# Shaping a nanobody against a PqqD family protein

The starting design was a 124-residue nanobody, lying with its CDR3 loop across a strand and neighbouring helices of a PqqD family protein from Tolumonas.

Target sequence: MFLVRNPDVPSTEMKGEHVVMDLVSGKYFSLQGTAGVIWQLLSSPHTEAELVTKLAQQYQLDEANCYHDTHPFLEQLLAKGLIVQRD

Starting nanobody: QVQLVESGGGLVQAGGSLRLSCAASRRIQSRYNMAWFRQAPGKEREFVAKILVVGGSTTYGDSVKGRFTISRDNAEYLVYLQMDSLKPEDTAVYYCAATHRFSIIPVGDEAHYWGQGTQVTVSS

In silico complex, binder last:
């Protein structure tokens, strides 16, 4: 299934990091490095497999290890409502 | 969990150099972005330097650019901060910090794991 940024969540990029606002709590969160790359990719819809493949290729990472770290991170973003699932 | 211990602090004259080390209780390879922060008495904690685990890119606070260098040891337990051209304004407790490479951090928290700090004092 496709994942994409929640369009209601404001975000900005500053000094190589992304800052996002959780509209429910009013708290700001920072995403750096590969977390920020995932956020930038999710400006358009991606499957989890596409995200893992792009990260592994770009950074020469082992795909299995990349998936094991990326999957719980995406679940965290979904749970906070920062990204959404679409068909 | 990660435990971090800083060392290498001390007293140094202005214009001098010092190298700080941060030892991790377990391997940090490919899992943690590492950073240095500092706090002078009566001031807010200040970002000094960061090295990203993926891609290895480094970022520095404006006040230390060109003078400080962050690096990692290939043995995967050590992060260094080389401090050159030291000034009295660099006097602070220096903290090592770690954040998992795939995480979000509330603004203001800055990192998930922190060392206890090492004192650096730069005399005029």
């Amino acid at each position: 299934m496709f994942l994409v940024r929640n369009p209601d969540v404001p975000s900005t990029e500053m000094k190589g990091e992304h800052v996002v606002m959780d509209l429910v709590s009013g708290k700001y969160f920072s995403l750096q490095g590969t977390a920020g790359v995932i956020w930038q990719l999710l400006s358009s819809p991606h499957t989890e497999a596409e995200l893992v493949t792009k990260l592994a290729q770009q950074y020469q990472l082992d795909e299995a290890n990349c998936y094991h770290d990326t999957h719980p991170f995406l679940e965290q973003l979904l749970a906070k409502g920062l990204i959404v699932q679409r068909d | 969990q990660v435990q971090l211990v800083e060392s290498g602090g001390g007293l140094v004259q202005a214009g001098g150099s010092l190298r700080l080390s941060c030892a991790a209780s377990r391997r940090i390879q490919s899992r943690y972005n590492m950073a240095w922060f500092r706090q002078a008495p009566g001031k807010e904690r200040e970002f000094v330097a960061k090295i990203l685990v993926v891609g290895g890119s480094t970022t520095y606070g404006d006040s230390v650019k060109g003078r400080f260098t962050i690096s990692r040891d290939n043995a995967e337990y050590l992060v260094y901060l080389q401090m050159d051209s030291l000034k009295p304004e660099d006097t602070a407790v220096y903290y090592c910090a770690a954040t998992h490479r795939f995480s979000i951090i509330p603004v203001g928290d800055e990192a998930h794991y922190w060392g206890q700090g090492t004192q650096v004092t730069v005399s005029s």

Every structure and outcome here was computed, and none was measured. Numbering runs sequentially along each chain, without an antibody scheme.

In CDR3, Ile105 and Val107 paired their backbones with the target's strand at Ser30 and Tyr28, while Pro106 rested on target Phe29. The binder's Phe102 sat among helical side chains, with Ile104 between helix and strand. Arg101 and CDR1's Arg31 formed salt bridges with target Asp69. In CDR2, Lys50 hydrogen-bonded to target Gln32, and Val54 leaned on target Thr34 and Tyr59.

Each trial mutated the best design so far and was compared with it.

## Trial 1: Leu52 to Phe, Arg101 to Thr, Phe102 to Tyr, Val107 to Phe

These mutations left the nanobody a weaker binder in prediction, with no reliable pose. Threonine could not keep Arg101's salt bridge, and tyrosine brought a hydroxyl to a largely greasy site, but neither could be singled out. The starting design stayed.

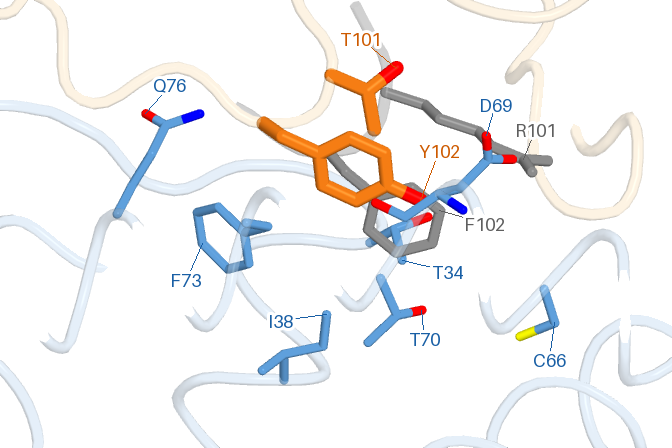
Phe102 to Tyr and Arg101 to Thr near target Thr34, Asp69 and Phe73, with old side chains gray, new ones orange and target residues blue. Here and below, any dashes link polar atoms that lie close in one sampled model; a bond that most other predictions lack is treated as absent in the text.

## Trial 2: Lys50 to Glu, Gly55 to Arg, Arg101 to Gly, Ile104 to Leu

This set was expected to weaken binding, and was dropped. No dependable pose emerged. Reversing the charge beside target Gln32 and removing the arginine that reached target Asp69 were both plausible costs.

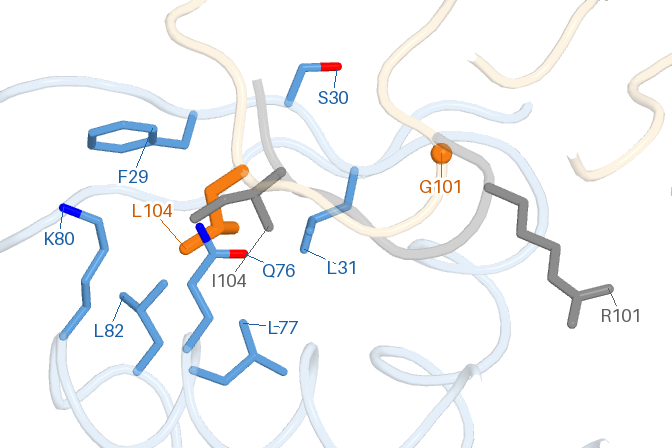
Ile104 to Leu and Arg101 to Gly, with target Phe29, Leu31 and Leu77.

## Trial 3: Ile104 to Leu

Here the predicted outcome was a gain of affinity. Leucine kept the contacts with target Phe29, Leu31, Gln76 and Lys80, and traded Phe73 for Leu77 and Leu82. Branching farther from the backbone probably suited this hydrophobic pocket. The binder's Lys50 also gained a salt bridge to target Glu17. This became the best design so far.

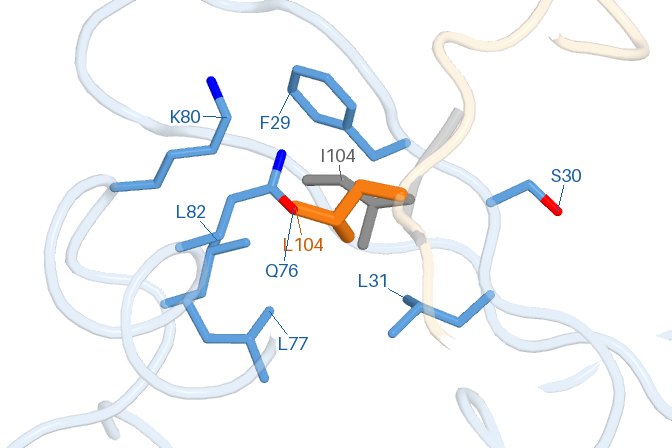
Ile104 to Leu among target Phe29, Leu31, Leu77 and Leu82.

## Trial 4: Lys50 to Thr, Val54 to Glu, Ser103 to Trp, Ile105 to Thr

The combination made a much weaker predicted binder, without a trustworthy pose, and was discarded. It removed Lys50's charge, put an acid against target Tyr59, and placed a bulky ring where Ser103 had only grazed the target. Any of these might have hurt.

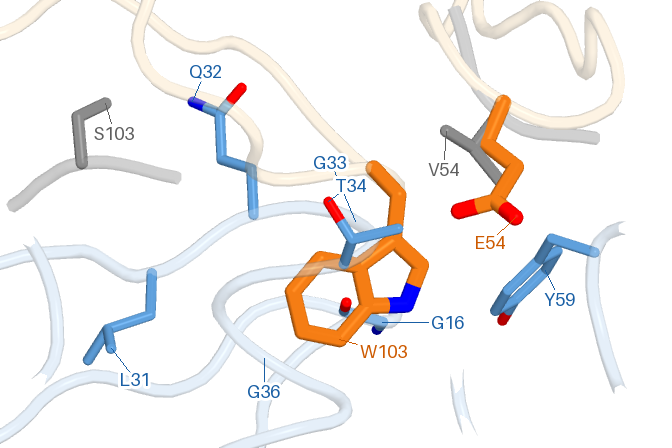
Ser103 to Trp and Val54 to Glu, laid onto the earlier pose near target Leu31, Thr34 and Tyr59.

## Trial 5: Ile105 to Val

This mutation was expected to weaken binding, so Ile105 stayed. The smaller valine preserved the backbone hydrogen bond to target Ser30. The binder's Lys50 lost its bridge to target Glu17, but the local contacts offered no explanation.

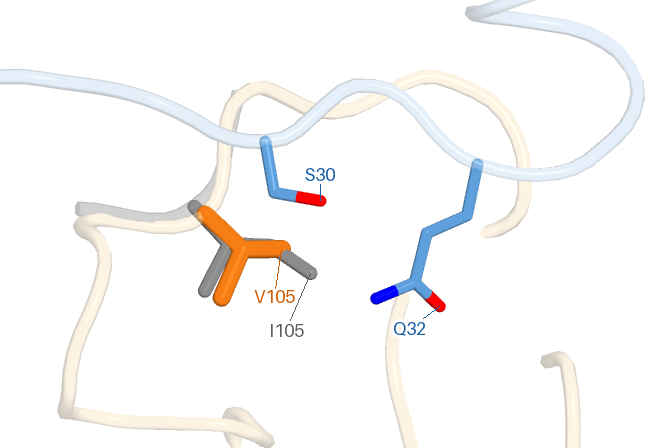
Ile105 to Val beside target Ser30 and Gln32.

## Trial 6: Arg31 to Lys, Arg101 to Leu, Leu104 to Tyr, Val107 to Ala

The prediction was a large loss of affinity, with no credible pose. Tyrosine may have overfilled Leu104's pocket, alanine offered little to target Tyr28 and Phe29, and both arginines facing target Asp69 were gone. Nothing was kept.

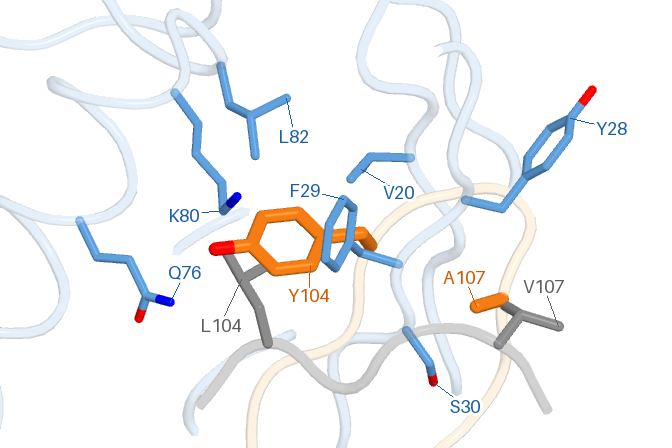
Leu104 to Tyr and Val107 to Ala, laid onto the earlier pose near target Tyr28, Phe29 and Leu82.

## Trial 7: Leu52 to Phe

This change left a far weaker binder in the model, and was set aside. Leu52, in CDR2, had packed against target Gly33. With phenylalanine the complex could not be placed reliably, so perhaps the ring was hard to accommodate in this particular design.

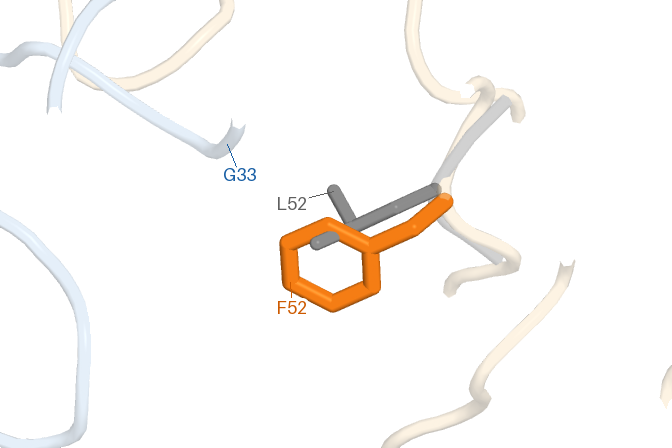
Leu52 to Phe, laid onto the earlier pose beside target Gly33.

## Trial 8: Phe102 to Asp, Ser103 to Thr, Leu104 to Ile, Pro106 to Ser

These CDR3 mutations were expected to weaken binding sharply, and were dropped. The pose was uncertain. Aspartate put a charge where a ring had met target Ile38 and Phe73, close to the acidic Asp69, a likely penalty though not an isolated one.

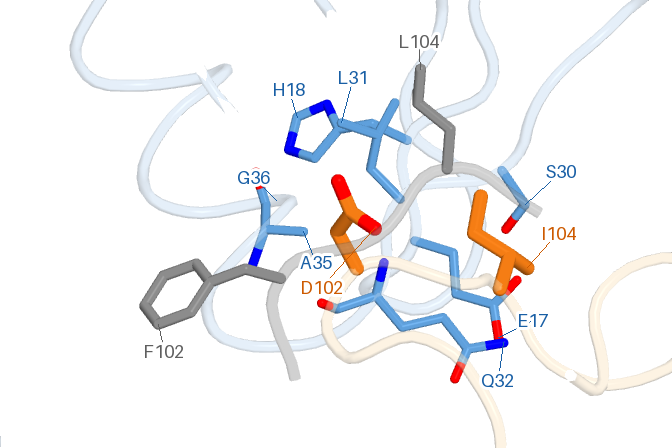
Leu104 to Ile and Phe102 to Asp, laid onto the earlier pose near target Ser30, Leu31 and Ala35.

## Trial 9: Arg31 to Ser, Leu52 to Val, Val54 to Tyr, Ser103 to Thr

Predicted affinity fell steeply, and no convincing pose remained. Serine could not make Arg31's salt bridge, and tyrosine may have crowded target Thr34 and Tyr59. The design from trial 3 stayed.

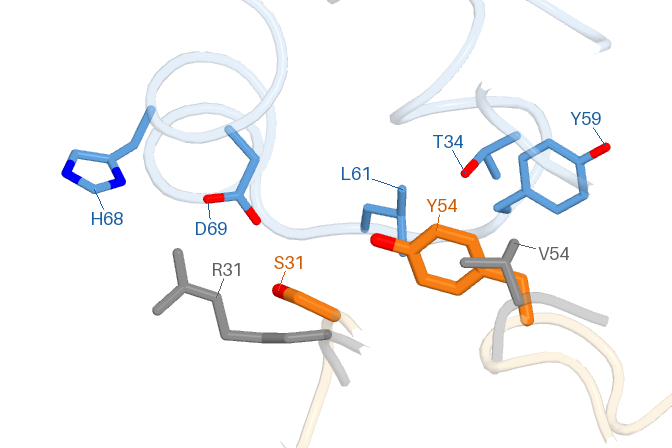
Val54 to Tyr and Arg31 to Ser, laid onto the earlier pose near target Thr34, Tyr59 and Asp69.

## Trial 10: Met34 to Val, Arg101 to Pro, Ile105 to Val, Glu110 to Tyr

Together these made a stronger predicted binder, and all were carried forward. Proline gave up the salt bridge to target Asp69 but kept backbone hydrogen bonds to Thr34 and Ala35, perhaps while stiffening CDR3. Val105, unfavorable alone, still paired with target Ser30. The binder's positions 34 and 110 made no lasting contact.

Elsewhere, Lys50 lost target Glu17, His100 lost target Asp69, and Phe102 lost target Leu55. The contacts did not explain the gain, and no single mutation could claim it.

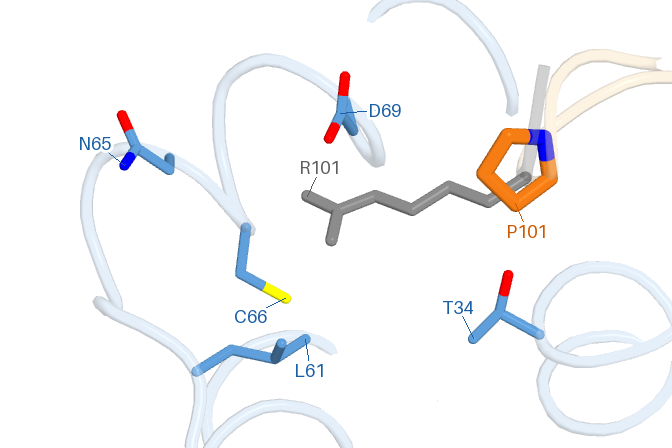
Arg101 to Pro near target Thr34 and Asp69.

## Trial 11: Ile28 to Ser, Leu52 to Phe, Ser57 to Thr, Asp109 to Glu

This set was expected to improve binding, and became the best design so far. Leu52 had by now only brushed target Gly33, whereas phenylalanine packed against both Gln32 and Gly33. A flat ring can lie well over glycine's exposed backbone. The other mutations made no steady contact, though they may have contributed. Given trial 7, the ring's value apparently depended on the surrounding sequence.

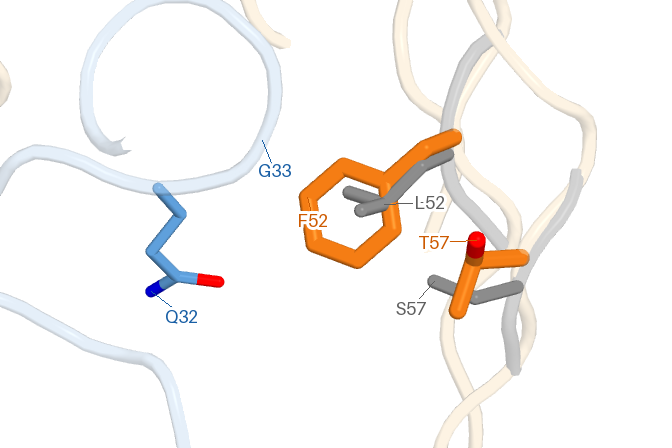
Leu52 to Phe and Ser57 to Thr, with target Gln32 and Gly33.

## Trial 12: Phe102 to Leu

The computed outcome was a large loss of affinity, so Phe102 stayed. Leucine still met target Thr34, Asp69 and Phe73, and picked up Ala35, but no longer reached Ile38. The binder's Val54 lost target Thr34 and Leu61, and Pro101 lost its hydrogen bond to Thr34. Being hydrophobic was apparently not enough without sufficient reach.

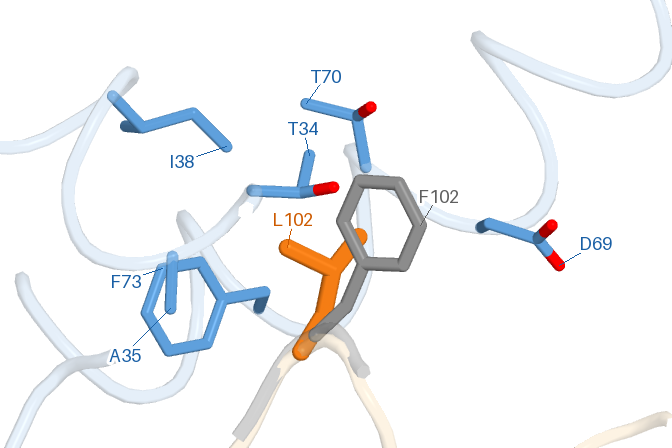
Phe102 to Leu among target Thr34, Ala35, Ile38 and Phe73.

## Trial 13: Val54 to Ile, Gly55 to Phe, Ser103 to Leu, Pro106 to Gly

These mutations left a much weaker predicted binder, with no reliable placement, and were discarded. Added CDR2 bulk may have crowded target Tyr59, while glycine removed the proline ring from target Phe29 and probably loosened CDR3.

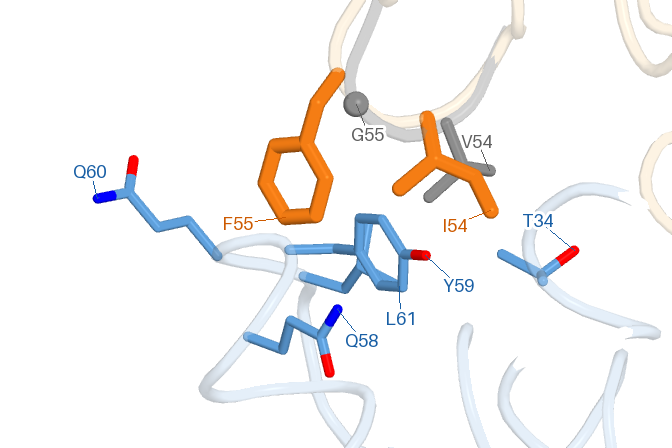
Val54 to Ile and Gly55 to Phe, laid onto the earlier pose near target Thr34, Tyr59 and Leu61.

## Trial 14: Gln29 to Leu, Gly55 to Asp, Thr99 to Val, Tyr110 to Gly

This group was expected to weaken binding greatly, and was not kept. Only Asp55 touched the target, packing on Tyr59, which glycine had skimmed. The binder's Arg31 even regained its bridge to target Asp69. The contacts left the loss unexplained, although burying an acid or altering loop shape could have been costly.

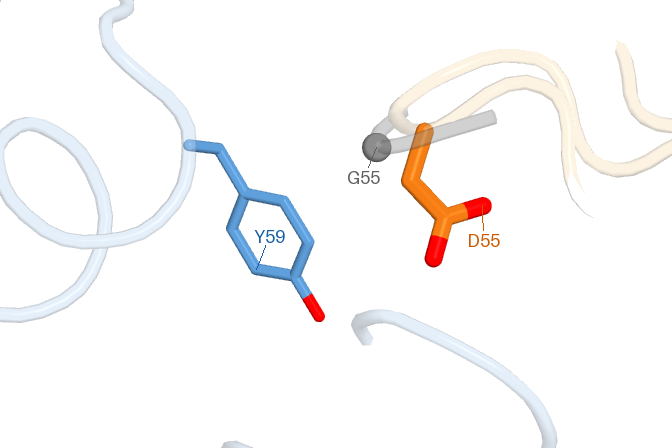
Gly55 to Asp beside target Tyr59.

## Trial 15: Val54 to Gln, Gly55 to Val, Ser103 to Leu, Pro106 to Arg

The prediction was a large drop in affinity, and the set was dropped. The pose shifted. Gln54 hydrogen-bonded to target Thr34 but left Tyr59, which Val55 now touched, and Leu103 found no steady partner. Arg106 kept target Phe29 but brought its positive charge near target Lys27, a likely repulsion. The binder's Leu104 also lost target Leu82, and Pro101 its bond to Thr34.

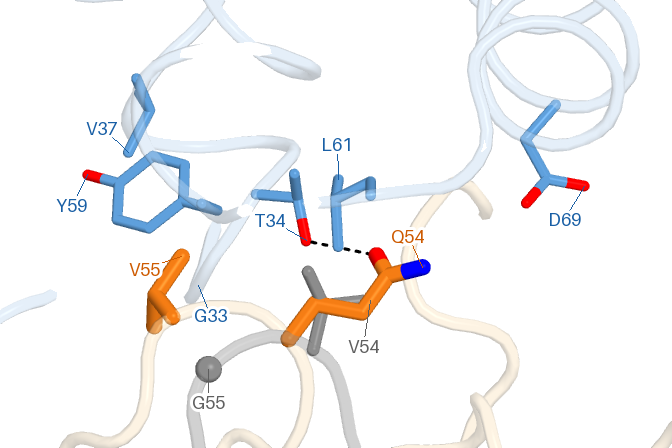
Val54 to Gln and Gly55 to Val near target Gly33, Thr34, Tyr59 and Leu61.

## Trial 16: Lys50 to Ser

This mutation made the nanobody a far weaker binder in prediction, so Lys50 stayed. Serine seemed too short to hydrogen-bond to target Gln32. The binder's Phe52 also lost Gln32, and Pro101 its bond to target Thr34. Contacts gained with target Asp69 and Ala35 evidently did not compensate.

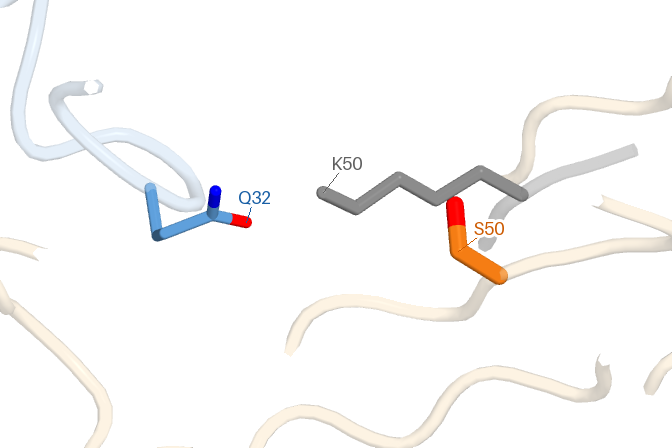
Lys50 to Ser beside target Gln32.

## Trial 17: Val54 to His, Phe102 to Met, Pro106 to Val, Val107 to Phe

These mutations were expected to leave binding about as it was, and were not adopted. His54 kept valine's packing and added a hydrogen bond to target Thr34, while Pro101 lost its own. Unlike leucine, the long, flexible Met102 still reached target Ile38. Val106 held target Phe29, and Phe107 kept its pairing with target Tyr28 while trading Phe29 for Val19. Gains and losses may have cancelled.

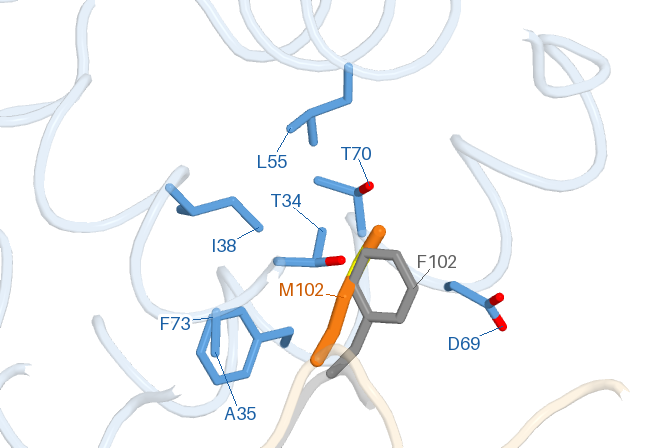
Phe102 to Met among target Thr34, Ile38, Thr70 and Phe73.

## Trial 18: Val54 to Ile, Phe102 to Ala, Ser103 to Pro, Leu104 to Ile

The predicted outcome was a large loss of affinity, with no dependable pose, and nothing was kept. Alanine would leave Phe102's site mostly empty, isoleucine undid the mutation of trial 3, and proline may have distorted the loop between them.

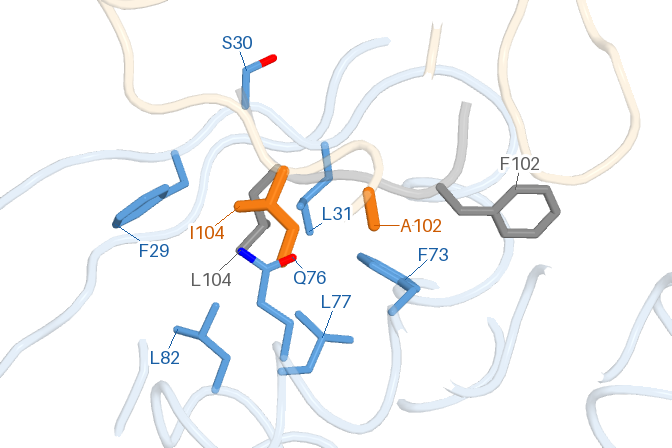
Leu104 to Ile and Phe102 to Ala, laid onto the earlier pose near target Phe29, Leu31 and Phe73.

## The final design

The best design overall came from trial 11 and carried the mutations of trials 3, 10 and 11. It was predicted to bind far better than the start, with a confidently modelled interface.

Final nanobody: QVQLVESGGGLVQAGGSLRLSCAASRRSQSRYNVAWFRQAPGKEREFVAKIFVVGGTTTYGDSVKGRFTISRDNAEYLVYLQMDSLKPEDTAVYYCAATHPFSLVPVGEYAHYWGQGTQVTVSS

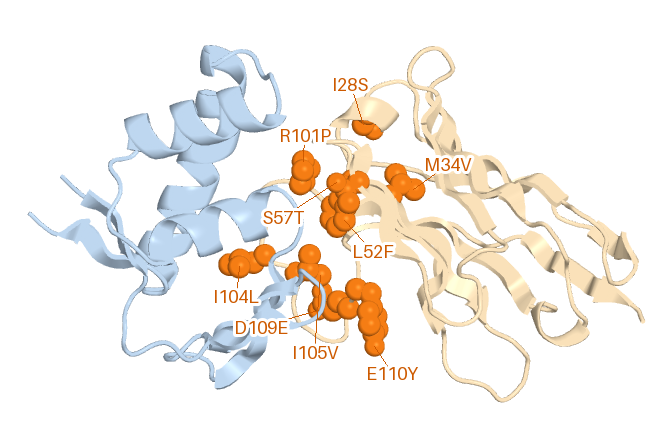
The whole final complex, with the target pale blue, the binder pale orange and side chains that differ from the start as orange spheres.

## What this target wants

The predictions favored a CDR3 that paired its backbone with the target's strand at Tyr28 and Ser30, with nonpolar residues at binder positions 105 to 107. They favored leucine at 104, in the pocket of target Phe29, Leu31, Leu77 and Leu82, and a hydrophobic residue at 102 long enough to reach target Ile38. Phenylalanine served there, as did methionine alongside other mutations. Proline at 101 could hold target Thr34 through its backbone, and salt bridges to target Asp69 appeared dispensable.

In CDR2, the predictions favored Lys50 reaching target Gln32, Val54 against target Thr34, Tyr59 and Leu61, and Phe52 over target Gly33, though only in the later sequence context.

They disfavored shortening Lys50 to serine or Phe102 to leucine. More tentatively, since these came only in combinations, they argued against replacing the binder's small Gly55 and Ser103, putting a charge at 102, or placing a positive residue near target Lys27.